Ranking minibinder variants against a Rhodospirillaceae ribonuclease P protein

The target is the ribonuclease P protein component from Rhodospirillaceae: MRKAQNNPVERMVKRSQYLRVARARKYVASKGLILQFEIKDPNEGGNRHRVGFTVSKKVGNAVVRNRARRRLKSVVNDVLTSSEERPLDLVLIGRVSTLKRSYDELLGDFRFALKSARTRQEKIIGRAKDE

The starting design is a 68-residue minibinder: PENEEESEDQLDEYMAKSDADRVVDLFDQLFAYAIKAGAFSEDSYGYFAVDSIEELEALVEEYEALAQ

The site is a beta sheet flanked by helices and rich in arginine and lysine. The binder's first helix lies along target Y18, T54 and R69, and its second covers target Y27, A29 and I34. A binder loop passes target K31 and leads into a short strand that pairs with the edge of the sheet. Every effect on binding is a prediction from assessing modelled interfaces, so neither structures nor outcomes are measured.

Each trial changes the incumbent, the best design so far, and is compared with it. Changes always refer to binder residues.

Trial 1 is E6L/V23I. Binder E6, in the N-terminal loop, has no consistent partner, and V23 in the second helix rests on target Y27. The pair is predicted to be harmless, with no real gain, so the start remains the incumbent. L6 lies against target R15 and forms a backbone hydrogen bond with target V13, while I23 keeps the old contact. Elsewhere, bonds to target K31 and K58 are lost, which may cancel the benefit.

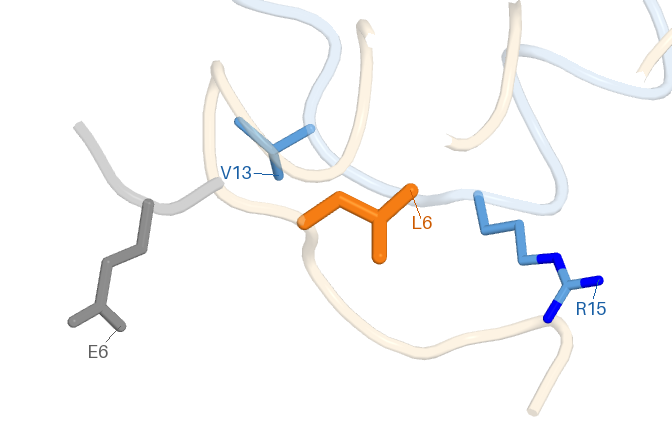
E6L is shown by target V13 and R15, with the old binder laid onto the new pose, the old side chain gray, the new one orange and target residues blue. Dashes in these pictures mark polar contacts in a single prediction; the text follows the consensus of the predictions, so the two can differ.

Trial 2, E8K/L11F, alters the first helix, where E8 forms salt bridges with target R69 and K73 and L11 touches target Y18. This is predicted to be harmful. F11 reaches target K14, R15 and Y18, but K8 gives up the salt bridges and puts a positive charge near target K73. The charge reversal is the likelier cause.

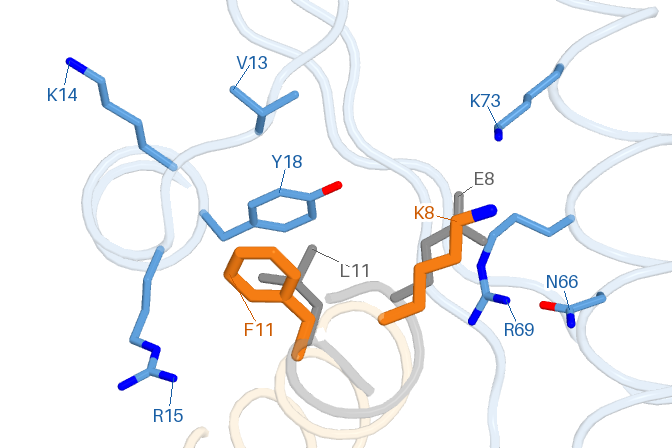
E8K/L11F is shown with target R15, Y18, R69 and K73.

Trial 3 is E8N/V24H/F31Y. Besides the salt-bridging E8, it replaces V24, which contacts target I34 and S56, and F31, which sits in the second helix against target A29, S30, K31 and R95. The set is predicted to be harmful. N8 hydrogen-bonds to target R11 and N66, and H24 adds target R95, but Y31 only grazes target K31, and nearby loop bonds to that lysine disappear. The added hydroxyl may fit poorly, though any of the changes could contribute.

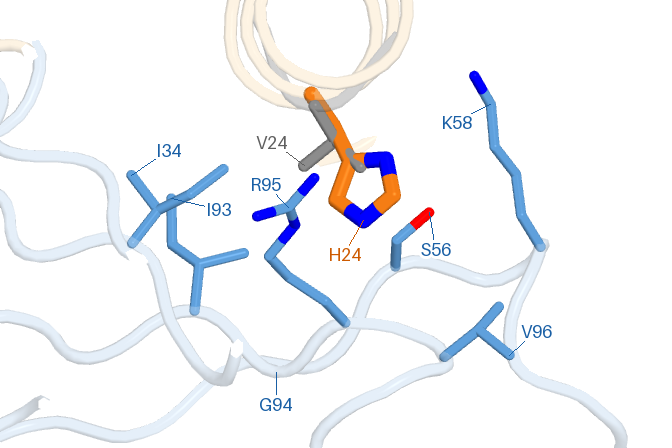
V24H is shown among target I34, S56, K58 and R95.

In trial 4, F27L/Y45R, two aromatics are replaced. F27 in the second helix covers target Y27, A29 and I34, and the loop residue Y45 lies on target E105, G108 and F112. The predicted effect is harmful. L27 no longer reaches target Y27, and R45 leaves its patch for a faint contact with target R101. Lost packing is a plausible cause.

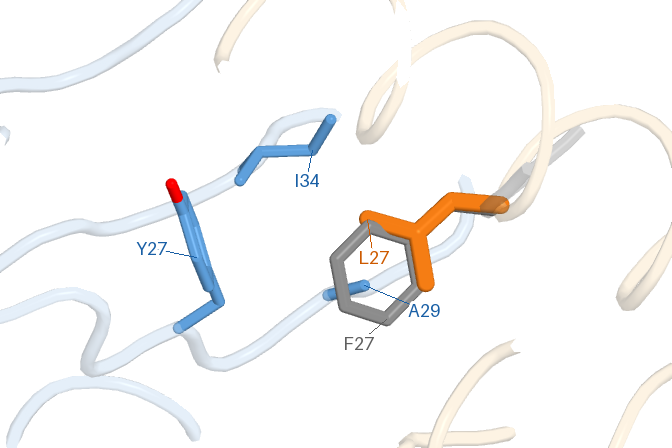
F27L is shown with target Y27, A29 and I34.

Trial 5 is S18A/D51G. S18, in the first helix, has no regular contact, while D51, just past the binder's strand, pairs with target R120. These changes are predicted to be harmful. A18 only brushes target L19, and G51 cannot form the salt bridge. That loss, or glycine's flexibility, probably outweighs new hydrogen bonds from binder D21 to target S56 and K57.

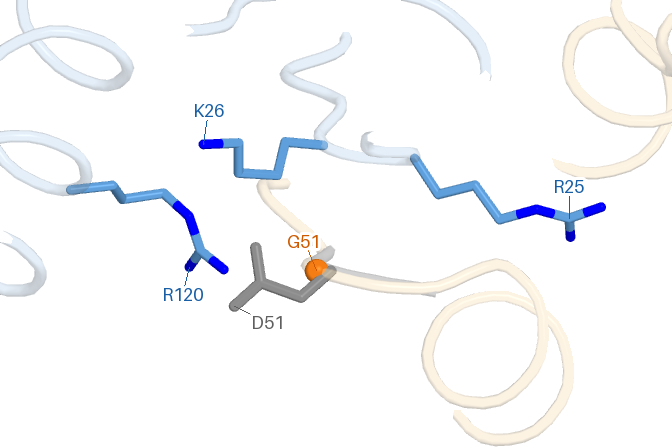
D51G is shown near target R25, K26 and R120.

Trial 6, E6L/S44G, replaces the unengaged E6 and the loop residue S44, which has a backbone hydrogen bond with target K31. It is predicted to be helpful and becomes the incumbent. L6 again meets target V13 and R15, and binder E2 and E4 pair their backbones with target S16 and R15. G44 makes little contact. Anchoring the N-terminus may help, but the same anchoring brings no net gain in trial 1, so the accompanying change seems to matter.

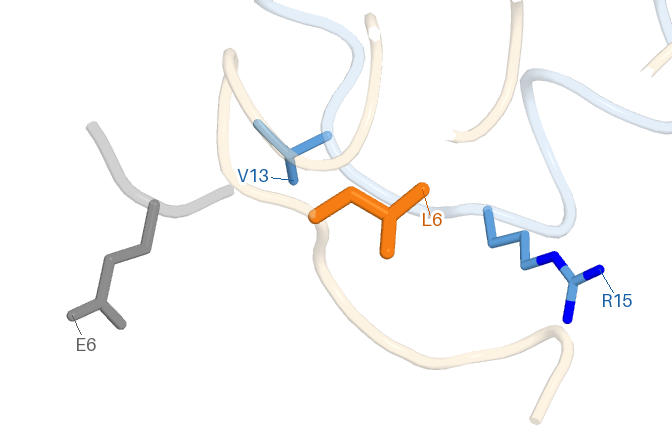
E6L is shown by target V13 and R15, with the old binder laid onto the new pose.

Trial 7 is F31N/D43N. F31 sits against target A29 through K31 and R95, and D43 in the loop only skims target R101 and E105. The combination is predicted to be very harmful. N43 gains a backbone hydrogen bond with target K31, but N31 holds no lasting contact, and binder Y45 and Y47 lose some of their packing. A small polar amide probably cannot replace a ring that also supports the neighboring interface.

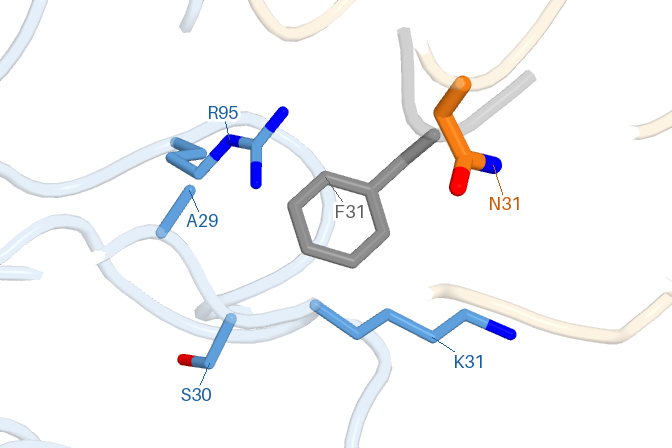
F31N is shown with target A29, S30, K31 and R95.

Trial 8, M15Q/D51R, involves M15 in the first helix, which touches target T54, and D51, the partner of target R120. It is predicted to be harmful. Q15 still touches target T54, whereas R51 loses the salt bridge and sits loosely by target R25. Together with trial 5, this suggests that an acid suits position 51, although neither trial isolates it.

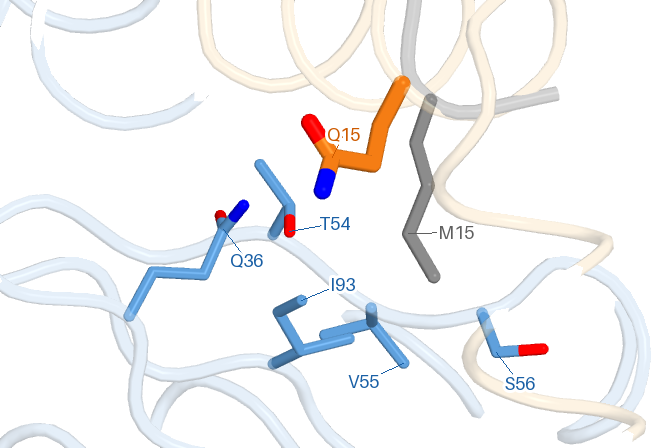
M15Q is shown beside target Q36, T54, V55 and S56.

Trial 9 is E42Y/Y45D, both in the loop. E42 lightly touches target K31 and R101, and Y45 spans target E105, G108 and F112. The prediction is that this is harmful. Y42 finds no stable partner, and D45 retains only target F112. Aspartate covers less surface than tyrosine and is probably unwelcome beside target E105 and D109, an acidic patch on this basic protein.

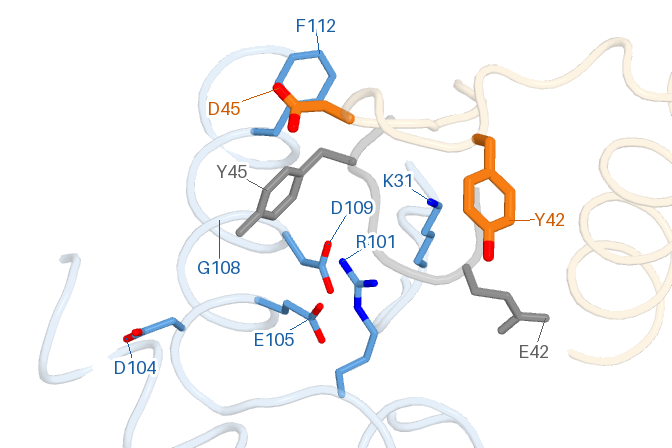
E42Y/Y45D is shown with target K31, R101, E105, D109 and F112.

Trial 10 is E8V/F27V/I53E. E8 pairs with target R69 and K73, F27 covers target Y27, A29 and I34, and I53 in the third helix just reaches target R25. The trio is predicted to be harmless, and the incumbent stays. V8 keeps packing against target R69 without the salt bridges, V27 trades target Y27 for R95, and E53 forms a salt bridge with target R25. That new pair may offset the losses. In this setting, neither E8 nor F27 appears indispensable.

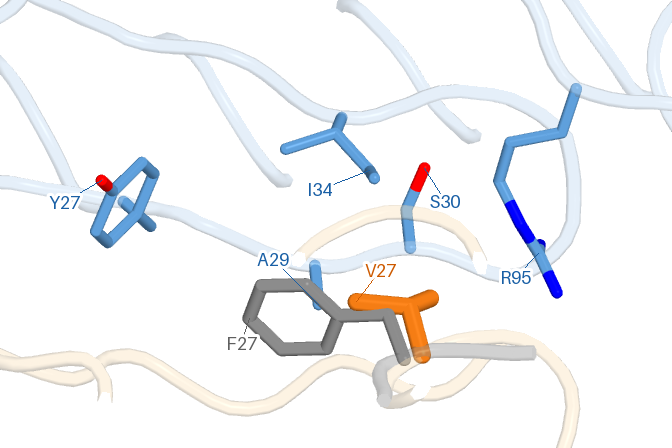
F27V is shown with target Y27, A29, I34 and R95.

Trial 11, Y14L/S18Y, is in the first helix, where Y14 leans on target L19 and S18 is unengaged. The changes are predicted to be helpful, and both are carried forward. L14 contacts target R15 and L19. The binder's new Y18 also rests on target L19 and makes a backbone hydrogen bond with target R25, while binder M15 gains target Y18 and A22. Moving the ring one turn along seems to cover the target helix better.

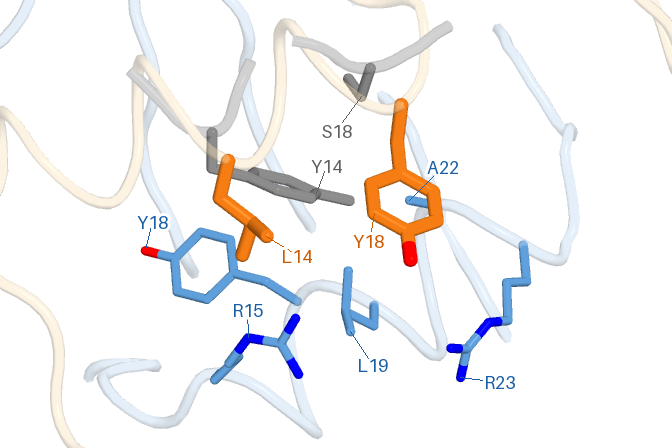
Y14L/S18Y is shown against target R15, Y18, L19 and A22.

Trial 12 is E5N/F27M/F31Y. E5 touches target V13, F27 covers target Y27, A29 and I34, and F31 fills its patch by target K31 and R95. This variant is predicted to be harmful. N5 makes only faint contact, and binder L6 loses its backbone bond to target V13. M27 exchanges target Y27 for R95, while Y31 hydrogen-bonds to the backbone of target K31 but leaves A29 and R95. A looser N-terminus and poorer seating at position 31 could both contribute.

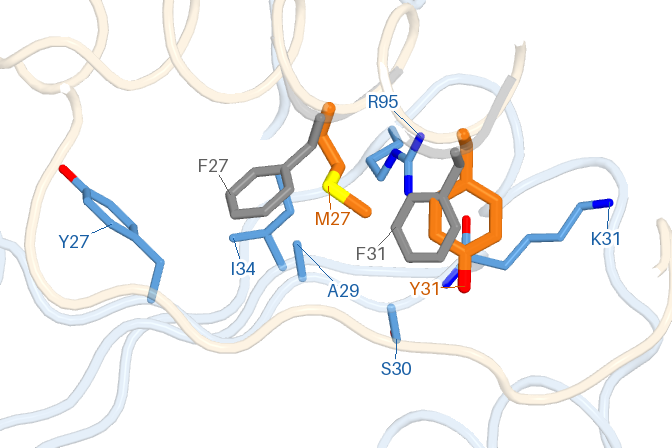
F27M/F31Y is shown with target Y27, A29, K31, I34 and R95.

In trial 13, L6V/I53S, the old L6 engages target V13 and R15, and I53 brushes target R25 and Y27. The pair is predicted to be harmful. V6 keeps the same partners and S53 stays marginal, so the local contacts do not explain the result. Farther away, binder M15 loses target A22 and binder Y47 loses target F112.

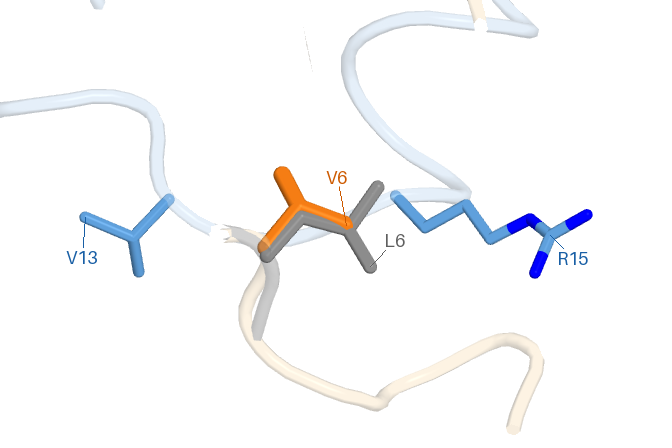
L6V is shown by target V13 and R15.

Trial 14 is E5G/F31V. E5 rests on target V13, and F31 on target A29, S30, K31 and R95. The predicted effect is very harmful. G5 loses its contact, the N-terminal backbone bonds to target V13, R15 and S16 drop away, and V31 scarcely reaches target R95. Glycine probably loosens the tail, while valine seems too short to stand in for the ring.

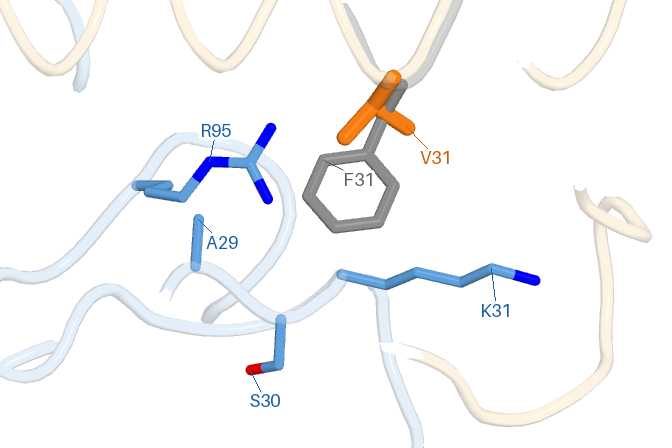
F31V is shown with target A29, S30, K31 and R95.

Trial 15 is D19W/D21E. D19, between the first two helices, forms a salt bridge with target R25, and D21 hydrogen-bonds to target S56 and the backbone of K57. This is predicted to be harmful. E21 preserves those hydrogen bonds but not the packing against target K57, and W19 swaps the salt bridge for contact with target Y27. The added bulk apparently does not repay the lost charge pair.

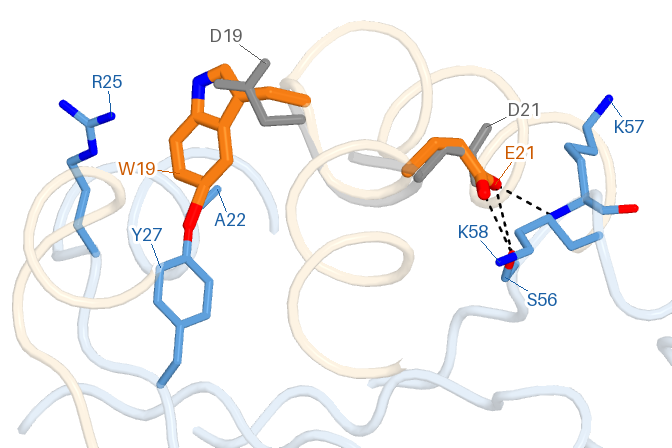
D19W/D21E is shown with target R25, Y27, S56 and K57.

Trial 16, F40I/G46A, is in the loop before the strand. F40 leans on target K31, and G46 lies lightly over target A29 through K31. The variant is predicted to be helpful and takes over as incumbent. Neither new side chain makes much contact, but binder D43 gains a backbone hydrogen bond with target K31 and binder Y45 adds target D109. The benefit may be indirect, perhaps through a better-ordered loop.

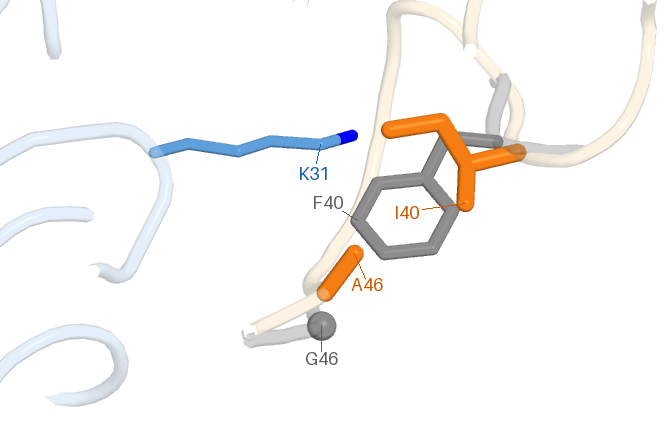
F40I/G46A is shown near target K31.

Trial 17 is E2S/L11F/M15A. E2 makes backbone bonds with target S16, L11 touches target Y18, and M15 contacts target Y18, A22 and T54. The set is predicted to be helpful and is kept. S2 disengages and salt bridges to target R65 are lost, but F11 spreads over target M12, Y18, G52, F53 and T54, while A15 retains target Y18 and T54. F11 does not reach the sheet in trial 2, so the smaller residue at 15 may make room for it, though other positions differ too.

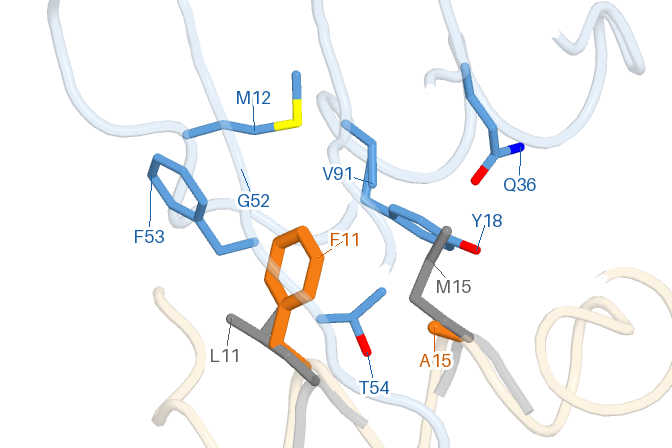
L11F/M15A is shown with target M12, Y18, G52, F53 and T54.

The best design overall carries E2S/E6L/L11F/Y14L/M15A/S18Y/F40I/S44G/G46A. It is predicted to bind far better than the start, and its interface is modelled with confidence. Its sequence is: PSNEELSEDQFDELAAKYDADRVVDLFDQLFAYAIKAGAISEDGYAYFAVDSIEELEALVEEYEALAQ

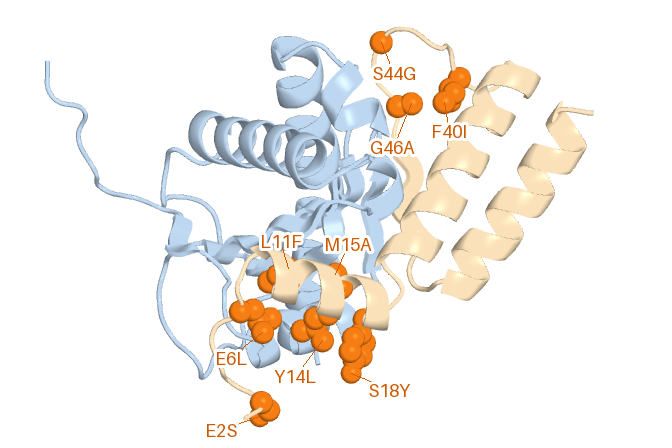
The whole final complex is shown with the target pale blue, the binder pale orange and side chains that differ from the start as orange spheres.

The predictions favor a binder with nonpolar packing bordered by acids, though the changes come in groups and single-position preferences are inferences. The strongest case is for phenylalanine at binder 31, against target A29 through K31 and R95. They also favor tyrosine at 45, on the target helix around F112. Along the first helix, binder F11, L14, A15 and Y18 give a mix of large and small side chains that covers target Y18, L19 and T54. Leucine at 6 goes with a tail anchored at target V13 and R15, and binder I40, G44 and A46 suit the loop passing target K31. The binder's strand keeps its backbone pairing with target Y27 and A29 throughout.

Around that packing, the predictions favor acids at binder 19 and 51, facing target R25 and R120. The best design also keeps E8 and D12 by target R69, and D25 and D28 by target K58. Binder positions 8 and 27 tolerate valine, at least alongside I53E. The things to avoid are positive charge at 8, 45 or 51, an acid at 45, smaller or more polar residues at 31, and changes that release the N-terminal backbone from the target.